# Shaping a minibinder against a YciI family protein

The target is a YciI family protein from Burkholderiaceae, or possibly one domain of it. The binding site spans a largely polar helical stretch, neighbouring strands and an acidic loop.

Target sequence: MHHVVHCLDHPNVGDRRQASQNDHRAHLQGAPGKLLVAGPLVQGEDQAVIGSFFLYEDATAEQVESFLRNDPLNKAGVWKSVEVRELVKRIDNR

Starting binder, 65 residues long: SVEERKKALSAEMADVFVKEGNMTLAEFVKKFRGDMQKVLPGASDAEVVKEVKKVYHRAQAATNV

Predicted complex (target, then binder):
């Protein structure tokens, strides 16, 4: 079973996001199940970071949601929205 | 050329971003605006700052998870 996580940042949190990155990386080492994909979402000509994306395998929605609540980026108030959706993975060309 | 010098400076700036690990945008601008002005001697202060900010944003995107 898979869960897609889509997070959008508040405006003007780039410094706060940067300050939290080391703690965030350390937190992700304890991810439930398997964290298959993780990375920032970008927008515009400058490729400015606007959010975060994660793909989890073999973790329940409750496990993923609890893990996100304790993410240093979330605790620092970087994300204005966090959405978790179940994905049925049909194609994976990795 | 101007484009080659800008590319070389941008690579150096990105390496510093990675090495320092937690630079704010304001700190990054303060550190590199002078160097960027030398590479872009005809550019306004605003244009120079804009170019430095572009490097910051791309470096942040390349290093964040």
């Amino acid at each position: 079973m898979h869960h897609v996580v889509h997070c959008l940042d508040h405006p003007n949190v780039g410094d706060r996001r940067q300050a939290s990155q080391n703690d965030h990386r350390a937190h992700l080492q304890g991810a439930p199940g398997k964290l298959l994909v993780a990375g920032p979402l970008v927008q515009g000509e400058d490729q400015a970071v606007i959010g975060s994306f994660f793909l989890y395998e073999d973790a329940t929605a409750e496990q993923v949601e609890s893990f996100l609540r304790n993410d240093p980026l979330n605790k620092a108030g970087v994300w204005k929205s966090v959405e978790v959706r179940e994905l049925v993975k049909r194609i994976d060309n990795r | 050329s101007v484009e080659e010098r800008k590319k070389a400076l941008s690579a150096e700036m990105a390496d510093v971003f990675v090495k320092e690990g937690n630079m704010t945008l304001a700190e990054f601008v303060k550190k590199f605006r002078g160097d960027m002005q030398k590479v872009l001697p005809g550019a306004s202060d605003a244009e120079v700052v804009k170019e430095v900010k572009k490097v910051y944003h791309r470096a942040q995107a390349a290093t964040n998870v």

All structures here are computed, so every effect on binding is a prediction rather than a measurement. Each design is compared with the parent sequence, the best one so far.

## Beside the target's Asp15 and Gln18

Binder Phe17 rests against target Gln18, while Tyr56, in the binder's helix 3, only grazes target Asp15 and Gln18. What do F17W and Y56K do together?

Result: Predicted binding is improved, and this design becomes the parent sequence. Trp17 still meets Gln18, Lys56 forms a salt bridge with Asp15, and binder His57 gains a hydrogen bond to target Asp46, although two hydrogen bonds to Gln18 disappear. The new charge pair plausibly helps, but neither replacement is tested alone.

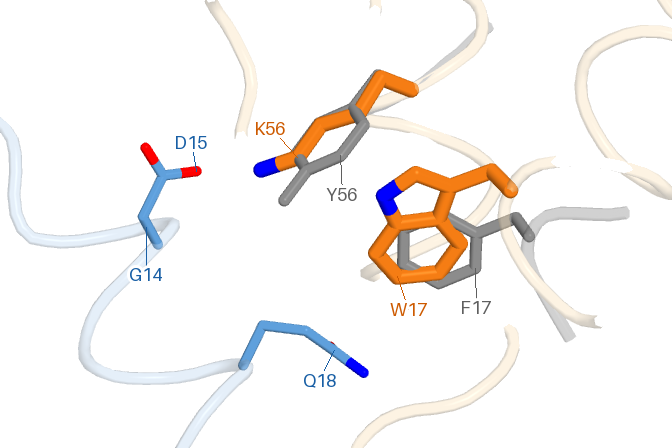
Y56K and F17W near target Gly14, Asp15 and Gln18, with old side chains gray, new ones orange and target residues blue. These views use one predicted model apiece and draw its polar contacts as dashes; a bond that most other predictions lack is treated as absent in the text.

Binder Trp17 now covers target Gln18, whereas binder loop residue Asn22 has no lasting contact. What follows from W17T with N22Y?

Result: Predicted affinity falls sharply. Neither new residue engages the target steadily, and the binder's Lys56 salt bridge is lost. Threonine may be too small to replace the ring, or tyrosine may disturb the loop.

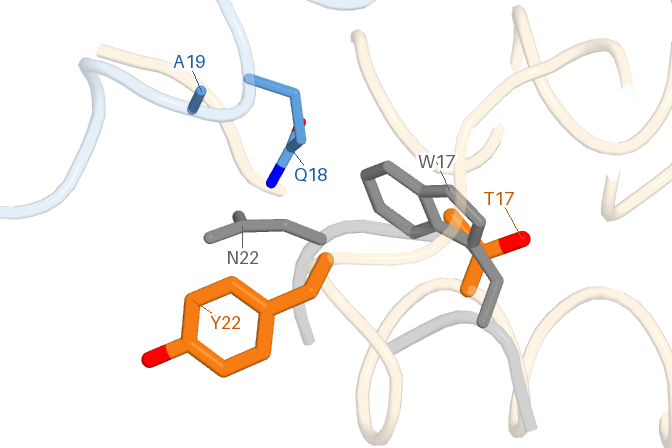
N22Y and W17T with target Gln18 and Ala19.

Two binder residues hold target Asp15: Leu25 in helix 2 through its backbone, and Lys56 through its charge. How do L25I and K56L fare?

Result: The pair is predicted to be strongly deleterious. Ile25 keeps the backbone hydrogen bond and adds packing against target Gly14 and Asp15, but Leu56 loses contact. Perhaps extra packing cannot make up for the salt bridge, though isoleucine could carry its own cost.

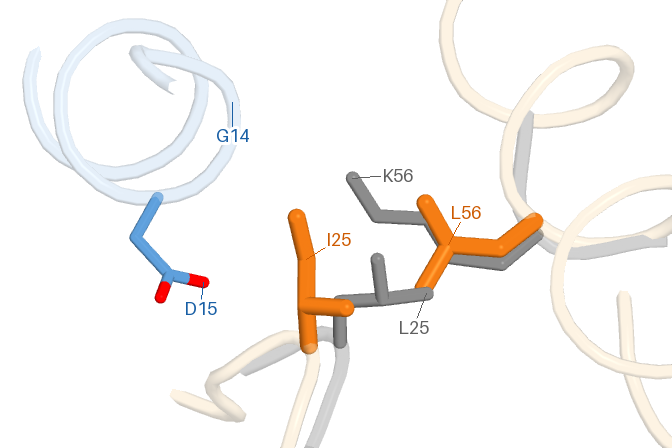
L25I and K56L with target Gly14 and Asp15.

## Around the acidic loop

Binder Lys50, in helix 3, forms a salt bridge with target Glu45. What happens with K50Q?

Result: Predicted binding is essentially unchanged, and the parent sequence stays. Gln50 merely brushes target Asp46, suggesting that this salt bridge adds little.

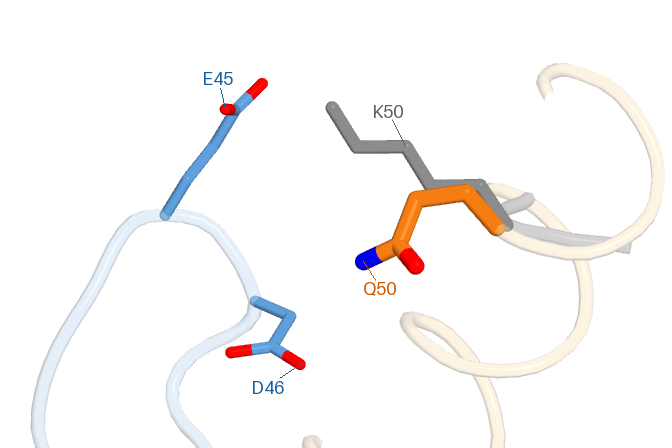
K50Q beside target Glu45 and Asp46.

One turn along, binder Lys54 lies against target Glu45 and Asp46, pairing its charge with Glu45. What about K54A?

Result: The replacement is predicted to be neutral and is not kept. Ala54 retains only the Asp46 packing. Exposed salt bridges often barely repay the cost of shedding water, which may apply here.

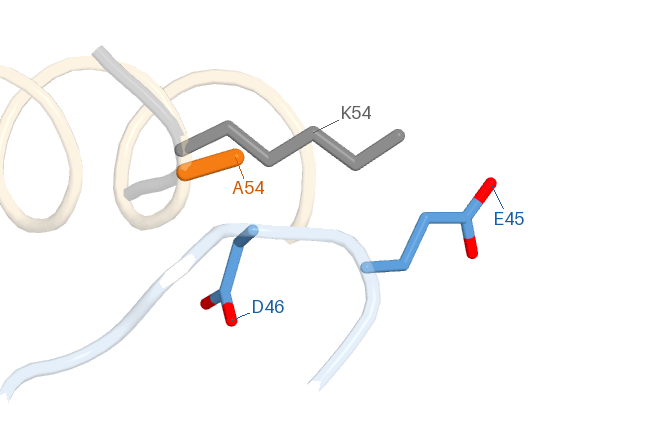
K54A beside target Glu45 and Asp46.

## Across helix, strands and loop

Binder Ala61 lightly touches target Pro40, Val42, Gln47 and Val49, while binder Trp17 leans on target Gln18. What comes of W17M with A61G?

Result: Predicted binding is much weaker. The binder cannot be placed reliably, so contacts offer no explanation. Losing the ring or loosening helix 3 with glycine could each contribute.

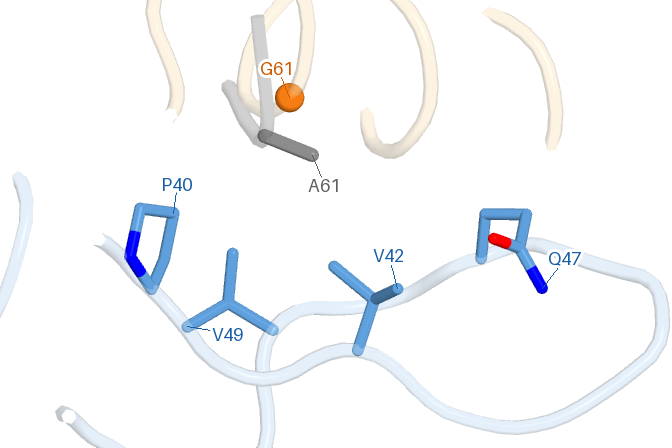
A61G, overlaid on the parent sequence's pose, with target Pro40, Val42, Gln47 and Val49.

Suppose W17F changes the ring facing target Gln18, and Q37R replaces a helix 2 residue with no stable target contact. What then?

Result: Predicted affinity holds about level, so the parent sequence is retained. Phe17 packs against Gln18, binder Gly21 regains its backbone hydrogen bond there, and Arg37 finds no steady partner. Either ring seems adequate, which points toward Lys56 as the likelier source of the first gain.

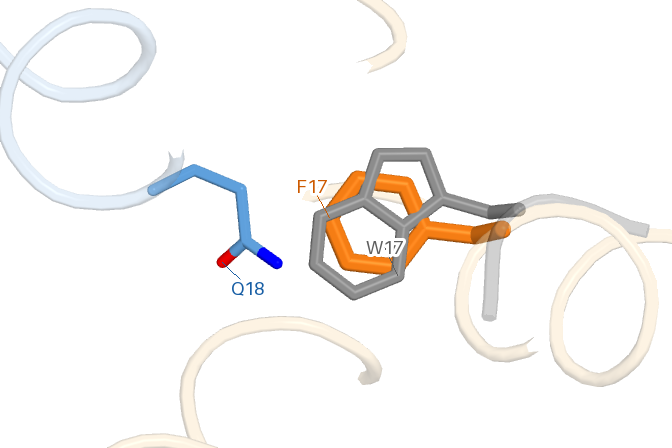
W17F beside target Gln18.

Return to binder Lys50 and its salt bridge with target Glu45. What does K50W do?

Result: Predicted affinity rises, and Trp50 joins the parent sequence. Its ring lies against target Glu45 and Asp46. Even acidic residues offer carbon and backbone surface, and a broad indole probably covers this better than lysine or glutamine.

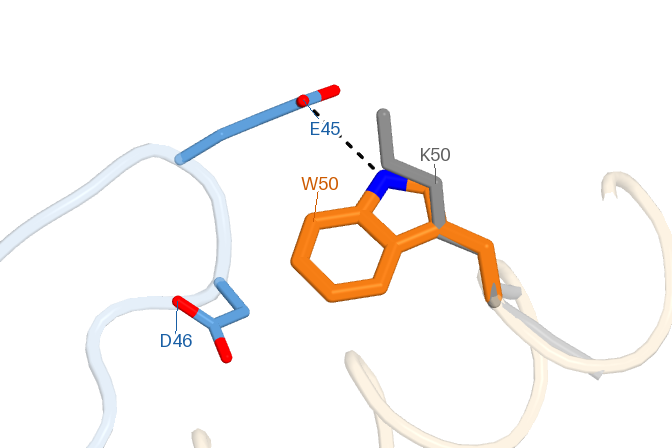
K50W beside target Glu45 and Asp46.

## Helix 2 and the contacts of helix 3 and the tail

Binder Leu25 makes its backbone hydrogen bond to target Asp15, and binder Gln60 bonds to the backbone of target Gly14. How does L25V with Q60G compare?

Result: Predicted binding is greatly reduced, and no dependable binding arrangement emerges. Both new residues favor helices less, and glycine has no side chain to reach Gly14, so either could be responsible.

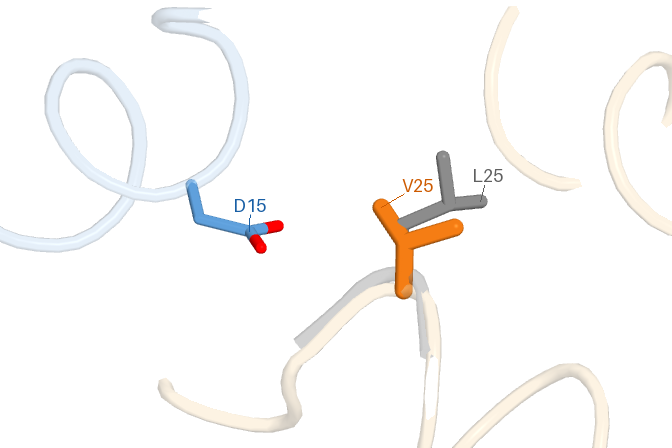
L25V, overlaid on the parent sequence's pose, with target Asp15.

Binder Arg58 hydrogen-bonds to the backbone of target Glu45. What if R58F accompanies L25F, at the contact with target Asp15?

Result: Predicted affinity decreases steeply. Phe25 preserves its backbone bond, while Phe58 trades the hydrogen bond for packing against target Asp46 and Gln47. Binder Asn64 also loses its bond to target Gln21. Lost polar contacts may matter, as may bulk at position 25.

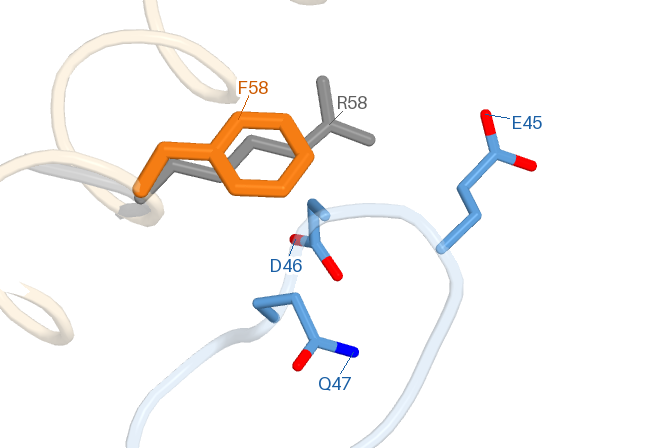
R58F with target Glu45, Asp46 and Gln47.

And if L25F comes instead with K54L, replacing the lysine that touches target Glu45 and Asp46?

Result: Predicted binding is far weaker, and the binder's placement is uncertain. Since position 54 earlier tolerates alanine, suspicion falls on Phe25, though leucine need not behave like alanine.

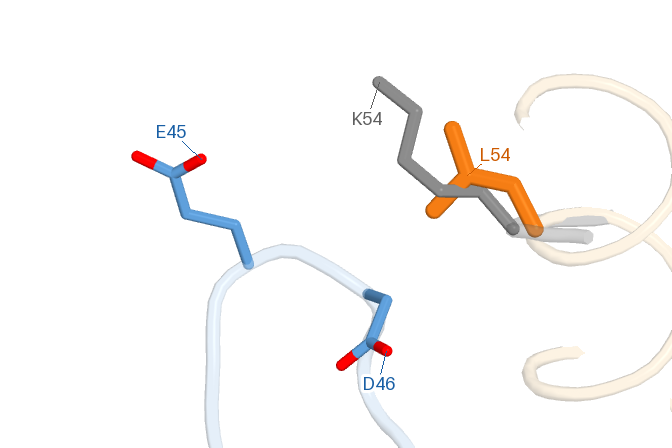
K54L with target Glu45 and Asp46.

The binder's terminal Val65 nestles against target Leu28 and Ala38, its backbone bonded to target His24. What is the effect of V65R together with L25R at the Asp15 contact?

Result: This combination is predicted to be highly deleterious, with no trustworthy model of the complex. Long, charged arginine may suit neither the target's nonpolar patch nor the place leucine occupies in the binder.

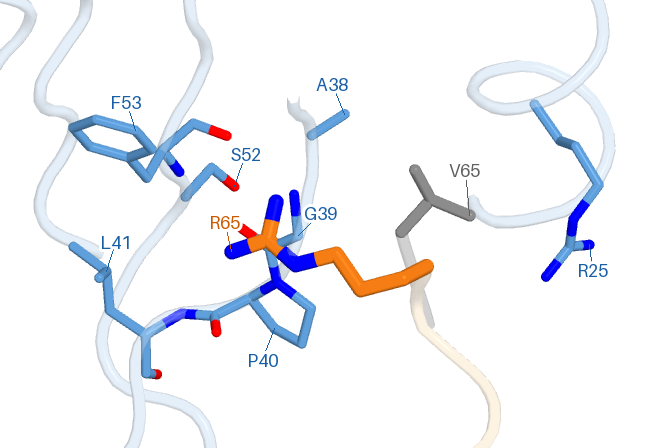
V65R, overlaid on the parent sequence's pose, with target residues including Arg25, Ala38, Pro40 and Phe53.

## Along helix 3 to the terminus

Binder Gln60 reaches the backbone of target Gly14. What does Q60H do alone?

Result: Predicted affinity falls a long way, and the binder finds no convincing position. Histidine can form hydrogen bonds too, but its rigid ring may not reproduce glutamine's reach and geometry.

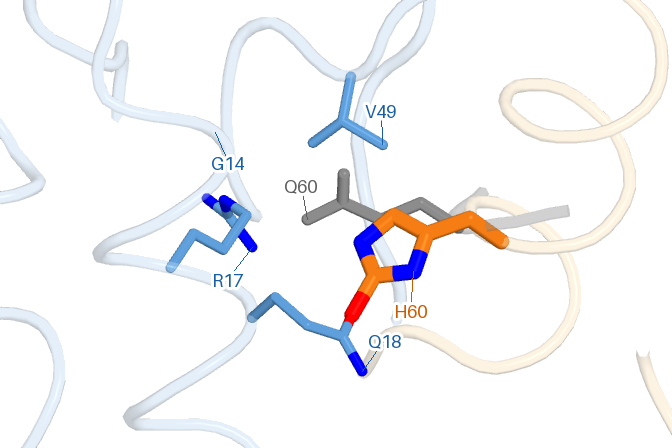
Q60H among target Gly14, Arg17, Gln18 and Val49.

Binder Ala61 skims target Pro40, Val42, Gln47 and Val49. How does A61G fare by itself?

Result: Predicted binding is severely reduced, leaving no reliable contacts to inspect. The methyl group may steady the helix or fill a shallow space. This replacement could by itself account for the earlier loss alongside W17M.

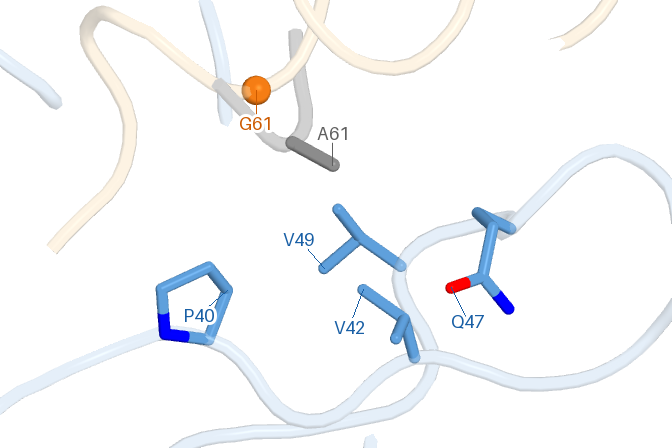
A61G with target Pro40, Val42, Gln47 and Val49.

Binder Trp50 covers target Glu45 and Asp46, while binder His57 bonds to Asp46 and rests against it and target Ala48. What do W50K and H57R bring?

Result: Predicted binding is weaker. Arg57 forms a salt bridge with Asp46 and still touches Ala48, but Lys50 has no lasting contact. Losing the indole probably costs more than arginine returns, though arginine's own effect is unresolved.

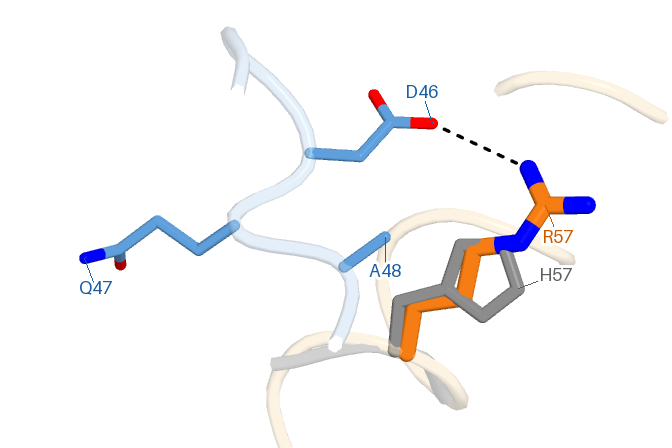
H57R with target Asp46, Gln47 and Ala48.

Binder loop residue Thr24 presses on target Asp15, and binder Val65 on target Leu28 and Ala38. Where do T24S and V65Q lead?

Result: Predicted affinity decreases markedly, and the modelled complex is too uncertain to interpret. Serine lacks threonine's methyl group and glutamine brings polarity to a nonpolar patch, so packing could suffer at either site.

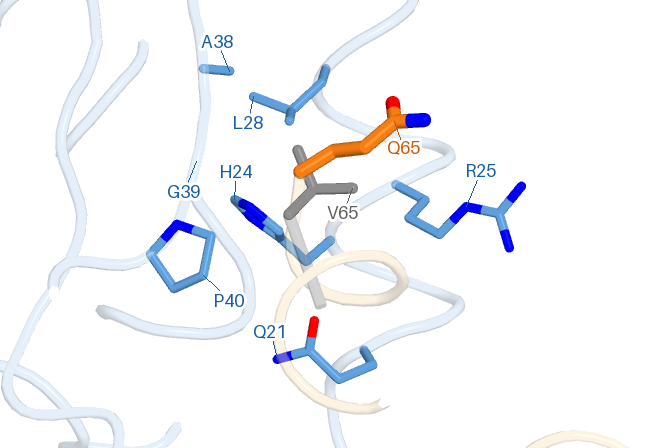
V65Q with target residues including Gln21, His24, Leu28 and Ala38.

## The whole interface

The best design carries F17W, K50W and Y56K. Its predicted binding is much stronger than that of the starting binder, and its interface is modelled with confidence.

Final sequence: SVEERKKALSAEMADVWVKEGNMTLAEFVKKFRGDMQKVLPGASDAEVVWEVKKVKHRAQAATNV

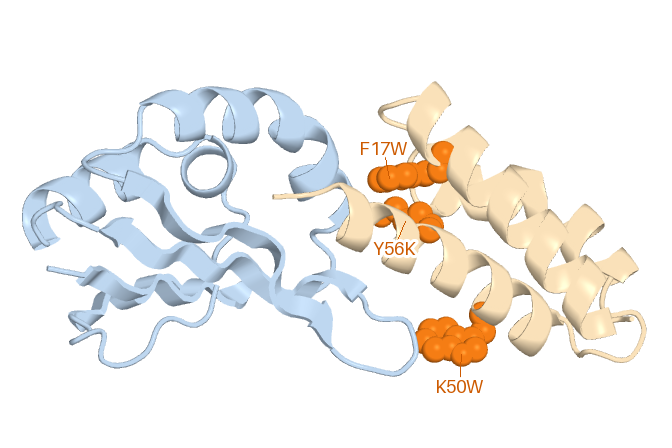
The final complex, with the target pale blue, the binder pale orange and side chains that differ from the start as orange spheres.

The predictions favor a binder with an aromatic ring at 17 against target Gln18, lysine at 56 beside target Asp15, and tryptophan at 50 over the acidic loop. Salt bridges to target Glu45 appear dispensable. Glutamine at 60 and alanine at 61 are worth keeping, since histidine and glycine, respectively, each sharply reduce predicted binding.

Less certainly, because the evidence comes from paired replacements, the predictions favor retaining binder Thr24, Leu25, the hydrogen-bonding Arg58 and a compact nonpolar residue at 65. They argue against putting glycine near the end of helix 3, and against assuming that a residue is freely replaceable because its contact is light or made through its backbone.